The target is mouse StAR-related lipid transfer protein 4 (Stard4).

Target sequence: ASISTKLQNTLIQYHSIKEDEWRVAKKVKDVTVWRKPSEEFNGYLYKAQGVMDDVVNNVIDHIRPGPWRLDWDRLMTSLDVLEHFEENCCVMRYTTAGQLLNIISPREFVDFSYTVGYEEGLLSCGVSVEWSETRPEFVRGYNHPCGWFCVPLKDSPSQSLLTGYIQTDLRGMIPQSAVDTAMASTLANFYSDLRKGLR

Starting nanobody, numbered sequentially along the chain: QVQLVESGGGLVQAGGSLRLSCAASGFRFSSYAMGWYRQAPGKQRELVAAITSSGSTTYGDFVKGRFTISRGNAKNTVYLQMNSLSVEDTAVYYCARTFTFKWGSTYEVYFDYWGQGTQVTVSS

Folding the sequences together gives this model.
Amino acid sequence: ASISTKLQNTLIQYHSIKEDEWRVAKKVKDVTVWRKPSEEFNGYLYKAQGVMDDVVNNVIDHIRPGPWRLDWDRLMTSLDVLEHFEENCCVMRYTTAGQLLNIISPREFVDFSYTVGYEEGLLSCGVSVEWSETRPEFVRGYNHPCGWFCVPLKDSPSQSLLTGYIQTDLRGMIPQSAVDTAMASTLANFYSDLRKGLR
Amino acid sequence: QVQLVESGGGLVQAGGSLRLSCAASGFRFSSYAMGWYRQAPGKQRELVAAITSSGSTTYGDFVKGRFTISRGNAKNTVYLQMNSLSVEDTAVYYCARTFTFKWGSTYEVYFDYWGQGTQVTVSS
């Protein structure tokens, strides 16, 4: 089986985790962030959910690797597509800004990205690639299997429900409380920043 | 454009040795994992060996310590030293560029480019 299939199946498994296994980490307006211990590393798997005022294809086109991501995502500071396999999959390298007054210094990730259909919507998922080349201005992080499900909202076809699963090893010497704060805040800000970018 | 060119194949008697080389160009070689796989007539391609950019190695079960993969990043070259060859090792050997993913305590390997291959024939 391909890595794409394994990644997709893993995200579908996360999407099936029952509600009582999750603990609420943050709520901001209509966005809820939950977490549970990760099975992939010593850290947490985060879930976020909220409604987007746009159709599935446009929402996912703004999330997946592409020309729109840097226009709206204030955390992401650069994005390079290193390999383009097919229309729906690539390897990309991206960087993030420092957070919490640089307690979390700028990070770099090298990820495989795969987008595929899911029910009446889309799943855009990814996982980091082992990549030895580093740059001194960044700490190399690692995204364990992660992704965004986006499906039409049943009673409002111009809207969609966006659900994300994120488990990021930021690496370095960061206090756990700072990691927890940054992850929850980043997910909440993701929704508000994306909403602005869609308008 | 990625190019992988294998060399070093040929005819060898059972018990003998060969060293395969793969010259890589068109990409930043030192950042990628590399591998060797083989295909005998009528069989599926199978992993022989893989080596990460940091030098960690993995071998197919049939290798049983007989083969060694290595890389020379300064020369953009990956090597396969094959010892104690048997007739069952007869195949076309392909160099491949790979990506490796950590999945809990295990690793997954993905091949995205491979060369034209070099024939290894082991006679009894």

All structures and binding effects here are computed predictions, not measurements.

## Mutant 1

Problem: What do T98G and K102R do in the nanobody's CDR3 loop?

Solution: Together they are predicted to improve binding, and this mutant becomes the working design. Position 98 has no lasting target contact before or after. R102, like the lysine, lies against target Y142 and forms a backbone hydrogen bond to it. Elsewhere, a hydrogen bond to target S132 passes from binder S53 to S31. The contacts do not clearly explain the gain, and neither swap can take sole credit.

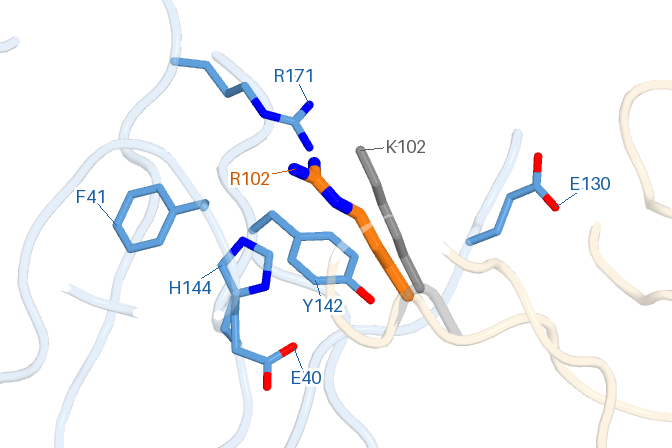
K102R is shown with the old side chain gray, the new one orange, and target residues including E40, E130 and Y142 blue. The close-ups each come from a single predicted structure, whose polar contacts are dashed; a bond that most other predictions lack is treated as absent in the text.

## Mutant 2

Problem: How does the working design respond to F101W and W103R in CDR3?

Solution: The pair is predicted to be strongly deleterious and is dropped. Beforehand, F101 nestles against target I3, F112, V127 and V129, while W103 covers target I3, K6, L7, T10 and P145. The mutant cannot be placed reliably, so its contacts are unknown. A larger ring may crowd the first patch, and arginine may suit the largely nonpolar second patch poorly, but the effects cannot be separated.

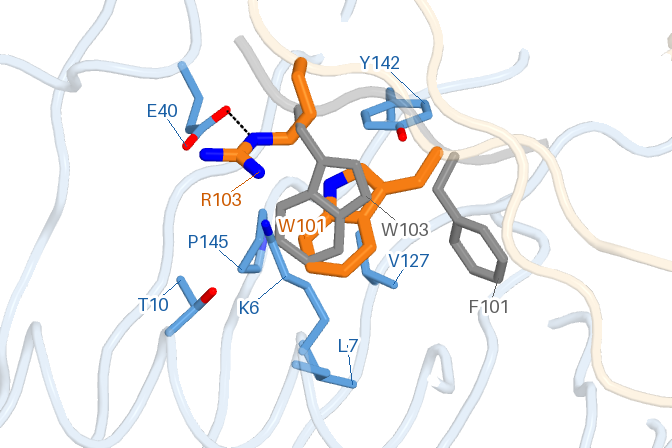
F101W and W103R are shown with target K6, L7, T10, V127 and P145.

## Mutant 3

Problem: What follows from F99I in CDR3?

Solution: This mutant is less likely to bind, by the model, so F99 stays. Phenylalanine touches target F85, V91 and V129, whereas isoleucine misses V91. The smaller, branched side chain probably covers these hydrophobic strand residues less fully than a flat ring does.

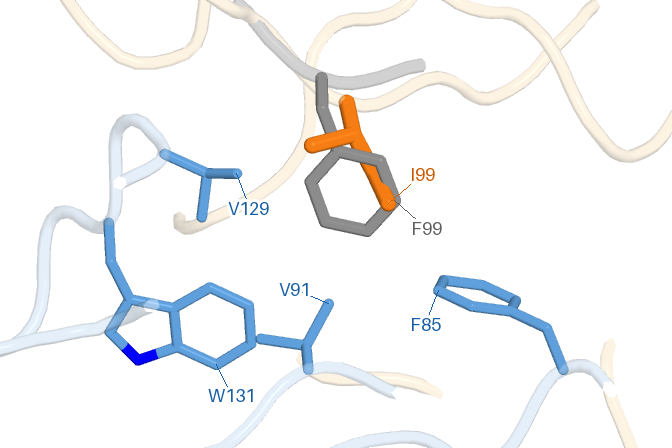
F99I is shown with target F85, V91, V129 and W131.

## Mutant 4

Problem: What happens when CDR3 receives R102K and S105N?

Solution: The swaps are predicted to stabilize the complex, and both are carried forward. The restored lysine keeps the same packing and backbone hydrogen bond with target Y142, and neither serine nor asparagine at 105 settles against the target. The contacts leave the gain unexplained.

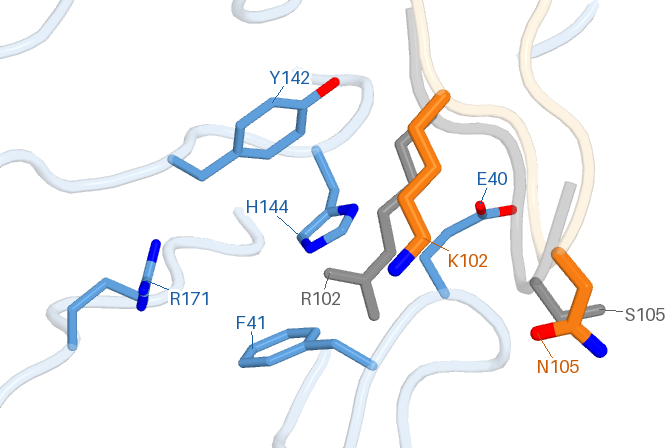
R102K and S105N are shown with target E40, Y142 and H144.

## Mutant 5

Problem: What is the effect of S31N in CDR1?

Solution: It is predicted to be beneficial and joins the working design. Serine rests on target W131 and hydrogen-bonds to target S132. Asparagine keeps these contacts, packs against target E133, and adds hydrogen bonds to that glutamate and to the backbone of both S132 and E133. Its longer side chain ends in an amide that can donate and accept hydrogen bonds, which likely suits this polar loop.

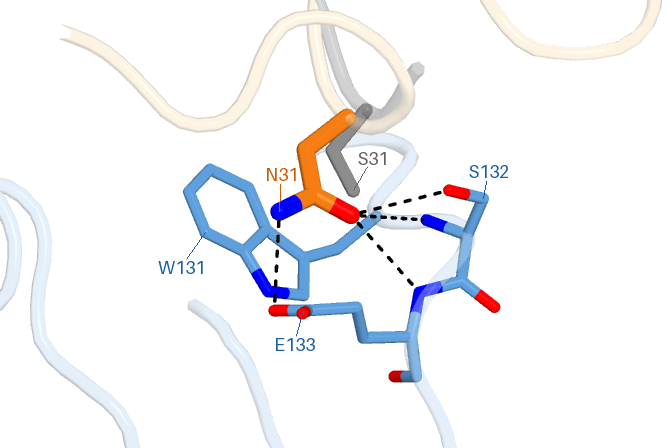
S31N is shown with target W131, S132 and E133.

## Mutant 6

Problem: How do the CDR3 swaps K102V and N105S fare?

Solution: They are predicted to be slightly harmful and are not kept. Valine preserves the packing on target Y142 and the backbone hydrogen bond, which needs no particular side chain. Position 105 still makes no steady contact. Binder D112 now sits near target E83, and repulsion between these acids may contribute to the small loss.

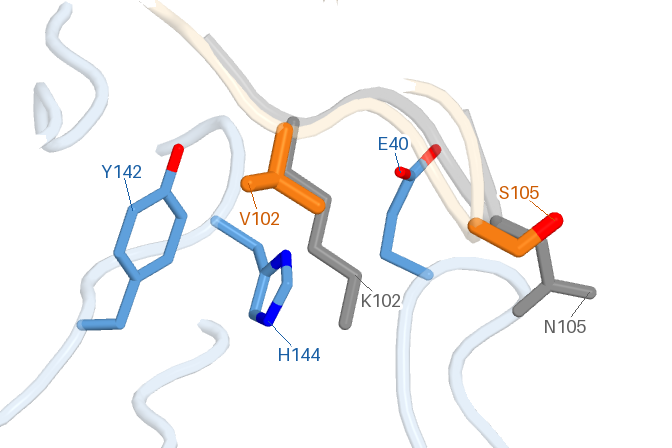
K102V and N105S are shown with target E40, Y142 and H144.

## Mutant 7

Problem: What comes of pairing N105S with Y110W in CDR3?

Solution: The combination is predicted to impair binding slightly, leaving the working design unchanged. Tryptophan meets target S2 and I3 just as tyrosine does, so its larger ring finds no new partner, and position 105 remains unengaged. Binder E108 gains packing on target K6, while binder N31 loses its packing on target E133. Either swap could be responsible.

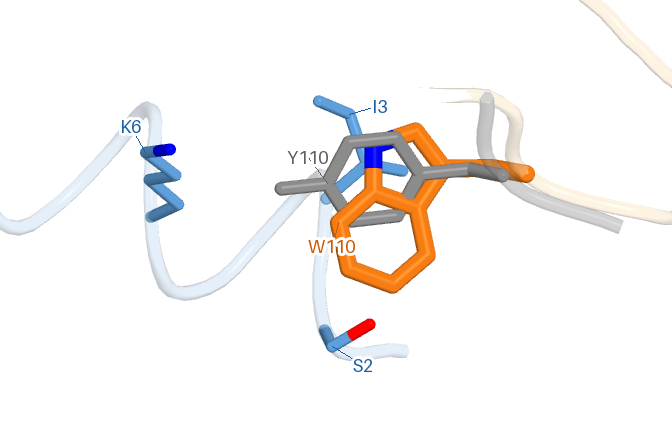
Y110W is shown with target S2, I3 and K6.

## Mutant 8

Problem: What do F99W and N105S do together in CDR3?

Solution: By the model, this mutant is slightly less likely to bind, and it is set aside. In the working design F99 touches target F85 and V91. Tryptophan also reaches target E83, V129 and W131, but binder Y32 stops packing on E83, so the bulkier ring may displace a neighbor. Although it makes no steady contact, N105S is shared with mutants 6 and 7 and could instead account for all three small losses.

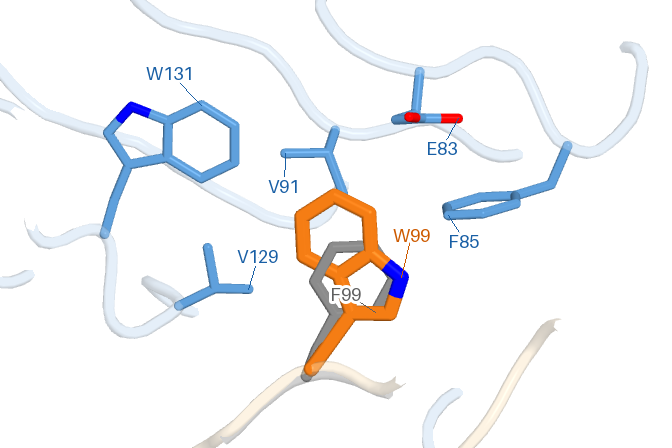
F99W is shown with target E83, F85, V91, V129 and W131.

## Mutant 9

Problem: What results from combining R28T and S30R in CDR1, S53N in CDR2 and N105S in CDR3?

Solution: The set is predicted to be slightly helpful, and all four swaps enter the working design. Where S53 hydrogen-bonds to target E130, asparagine bonds to that residue's backbone, packs against it and also bonds to target S132. R30 keeps serine's backbone hydrogen bond to S132, and position 105 stays free. T28 gives up arginine's salt bridge with target E133 and only grazes it, while binder N31 loses some contact with the same loop. The added contacts at 53 may outweigh these losses, though no mutant isolates that swap.

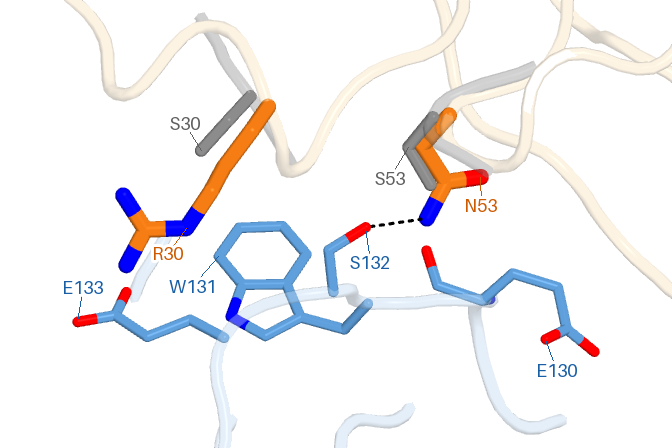
S53N and S30R are shown with target E130, W131, S132 and E133.

## Mutant 10

Problem: How does T100V in CDR3 affect the complex?

Solution: It is predicted to be neutral, and T100 is retained. Both residues lie against target E130 and share a backbone-to-backbone hydrogen bond with it. Valine has nearly the shape of threonine, so the hydroxyl appears dispensable.

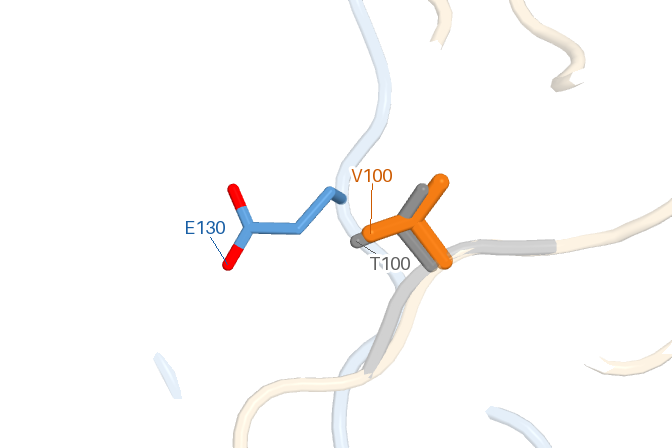
T100V is shown with target E130.

## Mutant 11

Problem: What happens with F62S in the framework plus K102Q and D112Y in CDR3?

Solution: The mutant is about as likely to bind as the working design, by the model, and is not adopted. Position 62 has no stable target contact either way. Q102 keeps the backbone hydrogen bond to target Y142 and adds packing on target Y142 and H144. Y112 removes the negative charge near target E83 and touches target I3 as well as F85. These changes look favorable, and the contacts do not explain why they bring no net gain.

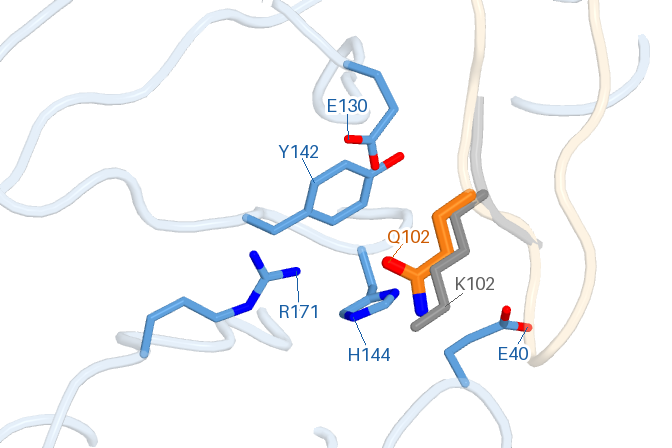
K102Q is shown with target E130, Y142 and H144.

## Mutant 12

Problem: What does T106Y do in CDR3?

Solution: This swap is predicted to destabilize the complex slightly, so threonine stays. Neither residue holds a contact with the target. An effect on the loop's shape is possible, but the contacts offer no explanation.

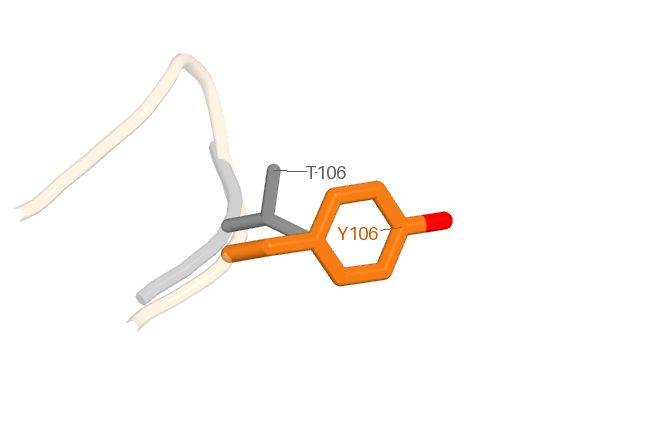
T106Y is shown with no target residue near enough to draw.

## Mutant 13

Problem: How does the working design respond to Y110L in CDR3?

Solution: The swap is predicted to be harmless but brings no gain, and Y110 remains. Tyrosine leans on target S2 and I3, whereas leucine moves to target F85 and F112. The hydrogen bonds from binder Y32 to target E83 and from binder K102 to target Y142 disappear. The new hydrophobic packing may offset those losses.

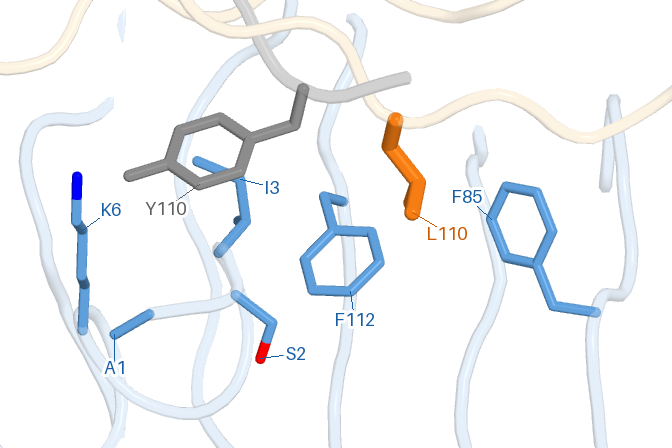
Y110L is shown with target S2, I3, F85 and F112.

## Mutant 14

Problem: What is the effect of T28Y in CDR1?

Solution: Predicted binding is essentially unchanged, and the swap is not kept. Tyrosine packs against target E133, which threonine only brushes, while binder N53 loses its packing on target E130. An aromatic ring beside this charged loop residue seems to add little.

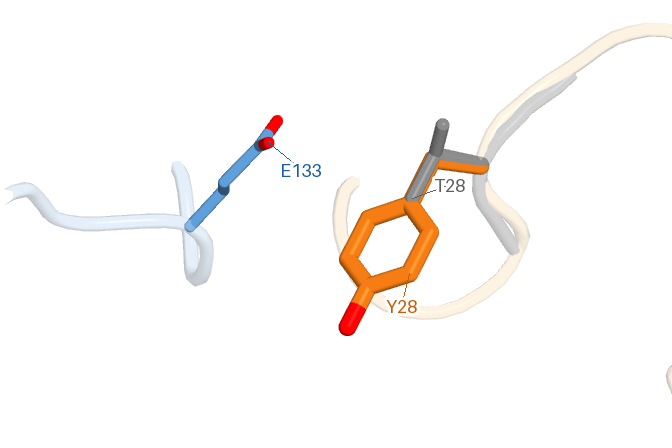
T28Y is shown with target E133.

## What the predictions favor

The best design is mutant 9, which carries R28T, S30R, S31N, S53N and T98G. By the model, it is far more likely to bind than the starting nanobody.

Final sequence: QVQLVESGGGLVQAGGSLRLSCAASGFTFRNYAMGWYRQAPGKQRELVAAITNSGSTTYGDFVKGRFTISRGNAKNTVYLQMNSLSVEDTAVYYCARGFTFKWGSTYEVYFDYWGQGTQVTVSS

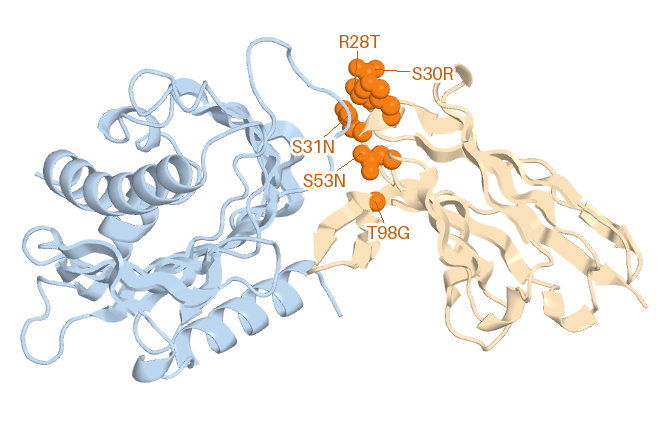
The final complex is shown with the target pale blue, the binder pale orange, and side chains that differ from the start as orange spheres.

The predictions favor an aromatic core in CDR3. Binder F99 covers target F85, V91 and V129, binder F101 meets target I3, F112, V127 and V129, and binder W103 lies along the target helix from I3 to T10. Around this core, binder R97 and E108 form salt bridges with target E83 and K6 respectively, and binder Y32 touches target E83 and W131, though no swap tests these three positions.

Along the target loop from E130 to E133, the predictions favor hydrogen-bonding amides. Binder N31 has the clearest support, while N53 is favored only as part of a group. Binder positions 100 and 102 hydrogen-bond through their backbones and appear more tolerant of side-chain changes, and position 110 accepts leucine as well as tyrosine.

Above all, the predictions argue against changing F101 and W103 to tryptophan and arginine together. They also disfavor isoleucine at 99 and, mildly, tyrosine at 106. Mutants with larger rings at binder positions 28, 99 or 110 show no predicted gain, even when they touch more of the target.